The binder in this run covers a surface of a Hyphomicrobiales guanine deaminase formed mainly by the first helix, a neighbouring strand and the end of the chain.

Target sequence: MASTPEDEAFMRLAIAEAAQGDWPFGAVIVGDKKVLEVGRNLARTTNDPTAHAEMVAIRRFVATRDAGELKGTTLYTSGESCPMCMGAILWCGISRVVFGASIDQLATKIEQIMLTDRTVAEAALFAKIAITGGVLAAEAMALFSK

The starting design is a 63-residue minibinder: MKLEELKPNSPEFVKAFKKLAEEDFDKAVRFVIKHLGTAEDQIKKAEVLAEVAEKKFERKAKQ

All structures and outcomes here are computed, and none has been measured. Each mutant is compared with the reference, the best design so far. At first this is the starting design, which has no reliable pose on the target.

What does R30L do? It replaces a charged arginine in binder helix 2, with no known target partner, by a hydrophobic leucine.

Result: The mutant ranks worse. It also lacks a reliable pose, so contacts cannot explain the drop.

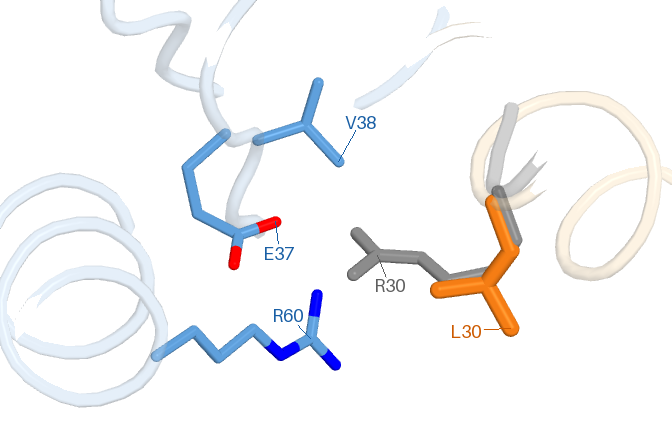
R30L beside target E37, V38 and R60, with the old side chain in gray, the new one in orange and target residues in blue. Here and below, any dashes link polar atoms that lie close in one sampled model; the text follows the consensus of the predictions, so the two can differ.

How does F25D fare, putting a small acid in place of an aromatic ring in helix 2 that has no assignable contacts?

Result: The ranking is about unchanged, and the swap is not kept. With neither design confidently placed, this says little about position 25.

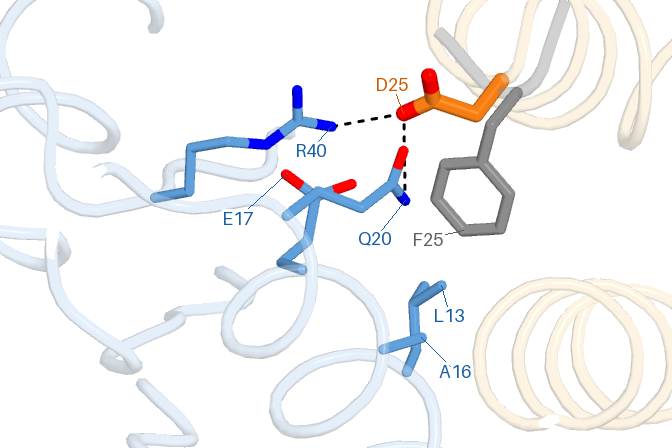
F25D with target L13, A16, E17, Q20 and R40.

What happens when V29D and R30Y give helix 2 an acid and an aromatic ring at positions with no established contacts?

Result: This mutant is predicted to bind worse. Its placement remains uncertain, and neither swap can be singled out.

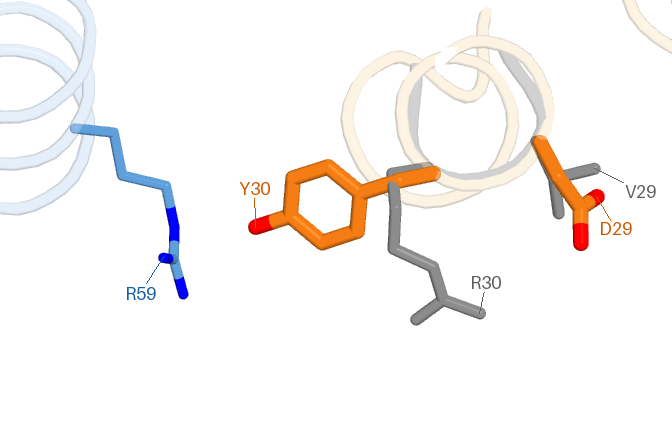
V29D and R30Y near target R59, with the old binder laid onto the new pose.

In helix 3, A53S adds a hydroxyl and K60R exchanges one positive side chain for another. Neither old residue has a known partner. What follows?

Result: The pair ranks better and becomes the reference, now with a credible pose. Binder S53 rests against target A16 and hydrogen-bonds to its backbone and to Q20. Binder R60 hydrogen-bonds to the backbone of target A19. These bonds plausibly fix helix 3 in place, though this mutant cannot divide the credit.

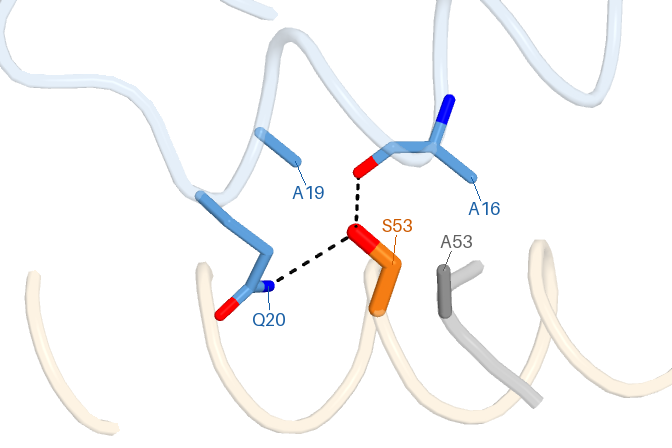
A53S and K60R at target A16, A19 and Q20.

Binder I43, in helix 3, lies against target A9. What is the effect of I43E?

Result: Predicted affinity decreases sharply, and the pose is no longer trustworthy. The likely reason is that a carboxylate pays to shed water and gains nothing from an alanine's methyl group.

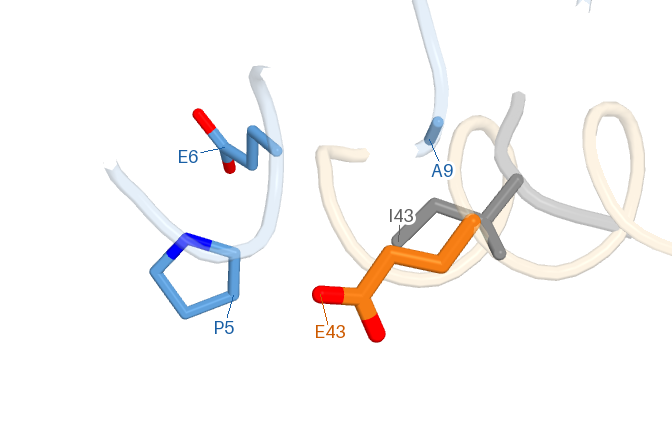
I43E laid onto the earlier design's pose, near target P5, E6 and A9.

Binder S53 hydrogen-bonds to target A16 and Q20, while nearby K56 only grazes Q20. How does the pair S53T and K56T compare?

Result: It scores below the reference and has no dependable pose. Threonine keeps a hydroxyl, but its extra methyl may crowd position 53, and its branched shape suits helices poorly. Either swap could be responsible.

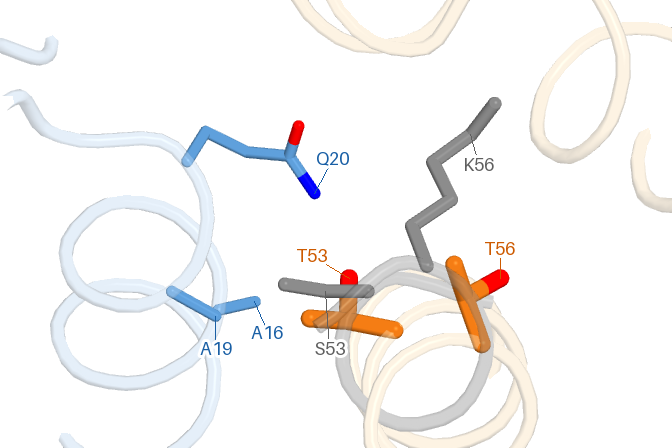
S53T and K56T with target A16, A19 and Q20.

In helix 2, binder D26 forms a salt bridge with target R40 and sits near the like-charged E17. In helix 3, F57 contacts target A19 and L143. What do D26E and F57L do together?

Result: The mutant ranks worse, and its placement becomes uncertain. A longer acid might misalign the salt bridge, or leucine might cover less surface than the ring.

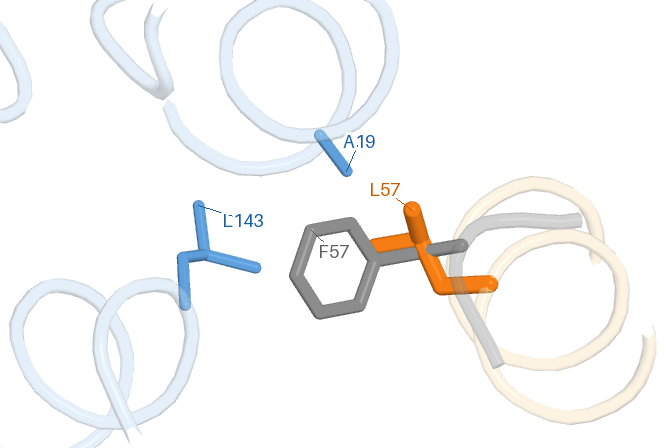
F57L laid onto the earlier design's pose, beside target A19 and L143.

Binder A46, in helix 3, touches target L13. What comes of enlarging it with A46I?

Result: The mutant is predicted to bind far better and is the new reference. I46 reaches target F10 as well as L13, and binder Q42 gains a hydrogen bond to the backbone of target K33. Isoleucine probably fills hydrophobic space that alanine left empty.

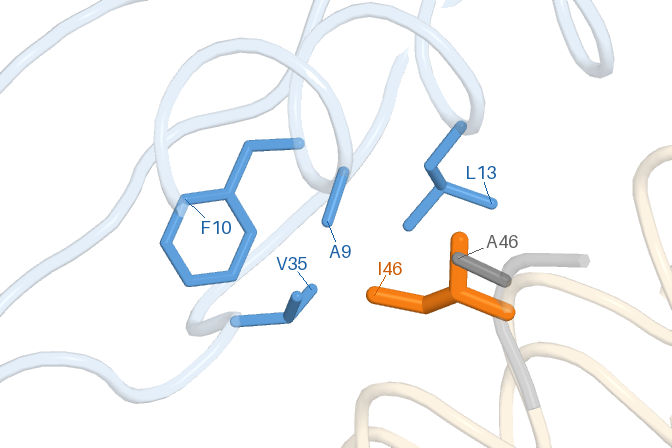
A46I among target A9, F10, L13 and V35.

Binder R30 forms a salt bridge with target E37, close to the like-charged target R60. Binder Q42, in helix 3, lies along target K34 and V35 and hydrogen-bonds to the backbone of K33 and V35. How do R30P and Q42G fare?

Result: They score far below the reference, leaving no reliable pose. Neither new side chain can make those polar contacts, and both proline and glycine tend to destabilize helices, so the binder's fold may suffer too.

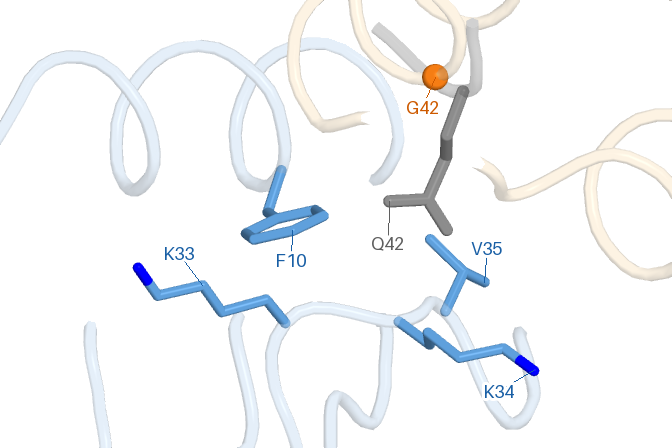
Q42G laid onto the earlier design's pose, with target F10, K33, K34 and V35.

Binder K56 just brushes target Q20. What does the uncharged side chain of K56M do there?

Result: Predicted affinity holds about level, and the reference stays. M56 does settle against Q20, but nonpolar contact with this polar residue seems to be worth little.

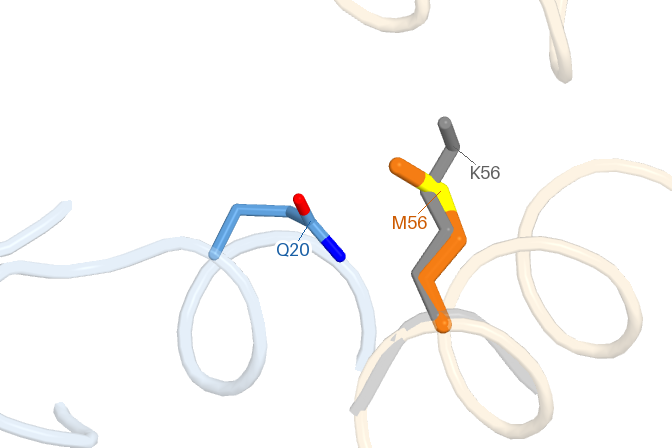
K56M next to target Q20.

Binder F25 rests on target A16 and Q20, and Q42 hydrogen-bonds to the backbone of target K33 and V35. What happens with F25L and Q42W?

Result: The mutant ranks far worse and cannot be placed with confidence. Tryptophan may be too bulky beside the strand, or leucine may replace the ring's packing poorly. The two effects cannot be separated.

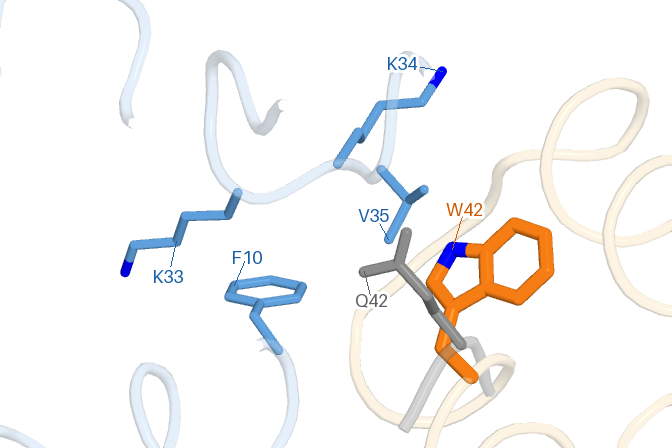
Q42W laid onto the earlier design's pose, near target F10, K33, K34 and V35.

What does S53G do, removing the binder side chain that hydrogen-bonds to target A16 and Q20?

Result: Predicted affinity decreases steeply. G53 makes only faint contact with target A16 and A19, and binder Q42 loses its bond to target K33. This lone swap shows that serine matters here, probably through its hydroxyl, though glycine may also loosen the helix.

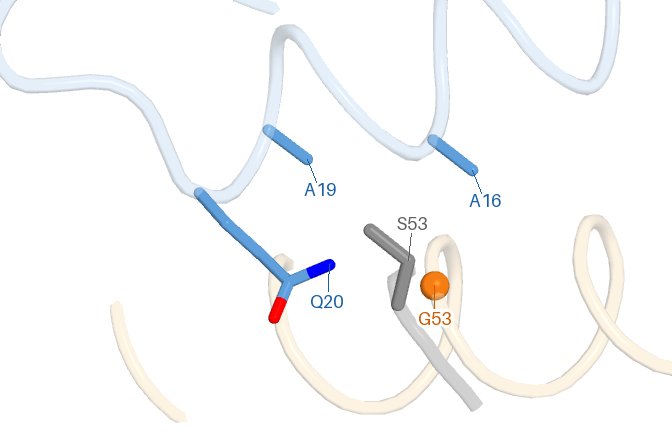
S53G facing target A16, A19 and Q20.

Binder Q42 hydrogen-bonds to the target backbone at K33 and V35, and A50, also in helix 3, sits against target R12. What is the effect of Q42L with A50G?

Result: The mutant ranks about the same and is not kept. L42 only skims target F10 and K33, and G50 skims A16. Binder V32 gains contact with target V35, while binder I33 loses target L36. Unless these changes offset one another, the glutamine's hydrogen bonds appear dispensable.

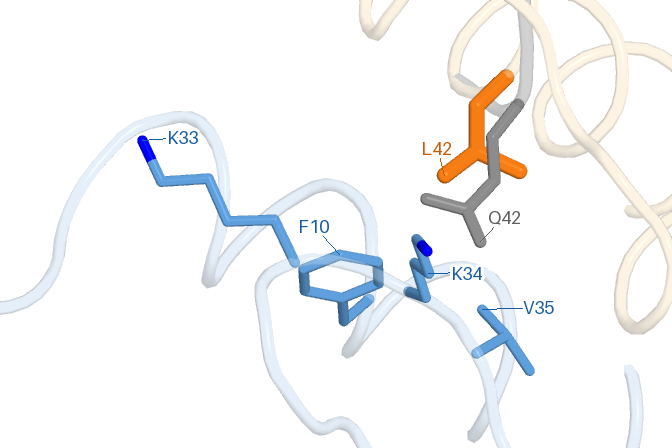
Q42L with target F10, K33, K34 and V35.

Neither K45 nor E58, in binder helix 3, makes lasting contact with the target. How do K45M and E58W compare with the reference?

Result: The mutant scores above it and takes its place. W58 lies against target K146, while M45 still has no steady partner. Binder A39 gains contact with target K33 as Q42 loses its bond there. An indole ring suits the long aliphatic stretch of a lysine, making W58 the likelier contributor, but it is not tested alone.

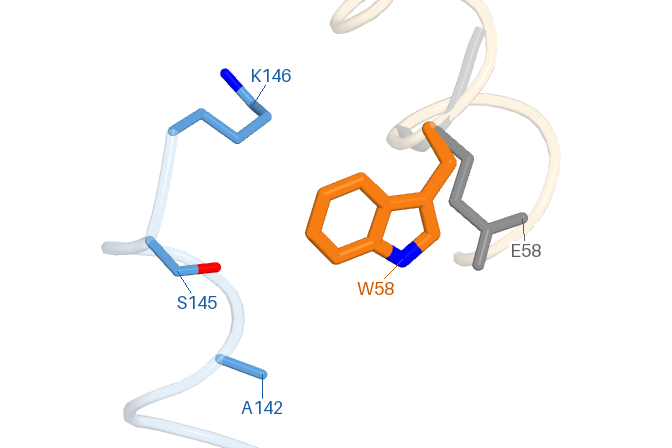
E58W near target A142, S145 and K146.

Binder F57 contacts target A19 and L143. What happens when F57I puts a branched aliphatic side chain there?

Result: The mutant is predicted to bind worse. I57 touches the same residues, but binder S53 loses its hydrogen bonds to target A16 and Q20. The ring may hold helix 3 where the serine can reach its partners, which would also fit the earlier decline with F57L.

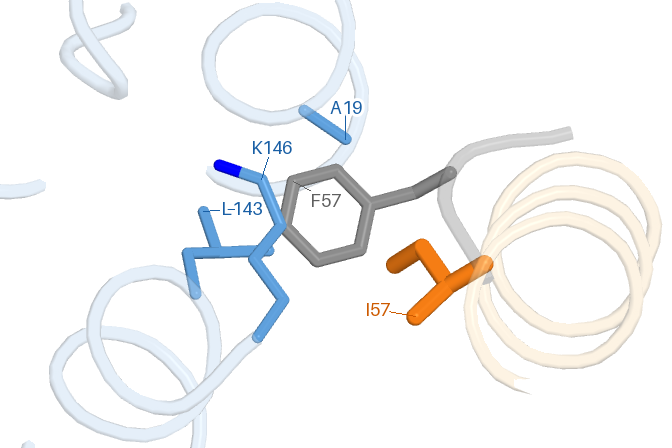
F57I with target A19, L143 and K146.

Binder I33, in helix 2, spans target V35, L36 and E37, and A61, in helix 3, touches target K146. What do I33L and A61G do?

Result: The pair ranks worse. L33 keeps only V35, G61 scarcely reaches K146, and binder R60 now lies near that like-charged lysine. Thinner packing at either site, or the repulsion, could explain the decline.

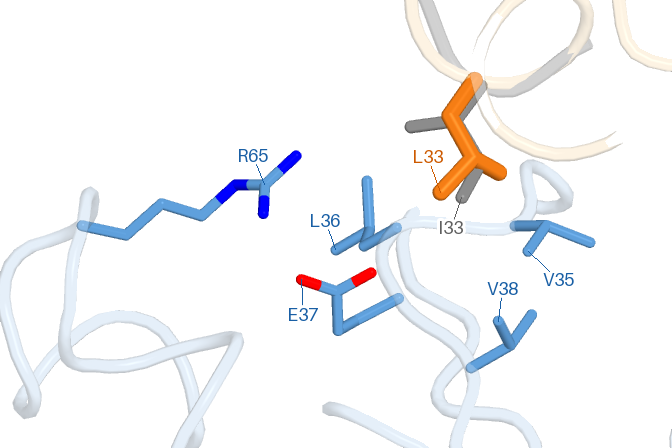
I33L beside target V35, L36, E37, V38 and R65.

The best design carries K45M, A46I, A53S, E58W and K60R. It ranks far better than the start and has a confidently predicted interface.

Final sequence: MKLEELKPNSPEFVKAFKKLAEEDFDKAVRFVIKHLGTAEDQIKMIEVLAEVSEKKFWRRAKQ

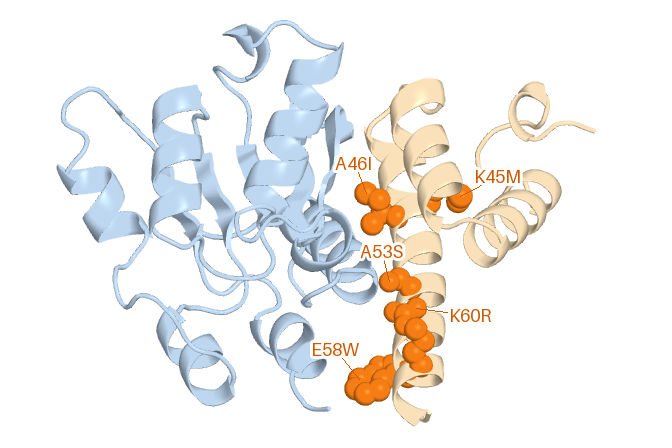
The final complex, with the target in pale blue, the binder in pale orange and side chains that differ from the start as orange spheres.

Against this target, the predictions favor hydrophobic packing along the first helix combined with a well-placed hydroxyl. Binder I43, I46 and L49 cover target A9, F10 and L13, and isoleucine at 46 gives the clearest gain from a single swap. Position 53 favors serine, small enough to sit against target A16 while bonding to its backbone and to Q20. Position 57 favors an aromatic ring over target A19 and L143. Nearby, binder R60 bonds to the A19 backbone and W58 lies on target K146, although each arrives with a second swap.

Binder helix 2 contributes nonpolar contacts, with F25 on target A16 and Q20, and V29 and I33 on the strand from target V35 to V38. Binder D26, R30 and, in helix 3, E47 pair with target R40, E37 and R12 respectively, though the worth of these salt bridges is not isolated. Position 56 tolerates methionine, and position 42 accepts leucine, at least alongside A50G.

The predictions argue against an acid at 43, glycine at 53 and isoleucine at 57. On evidence from paired swaps only, they also discourage proline at 30, glycine or tryptophan at 42, threonine at 53, and leucine at 25, 33 or 57.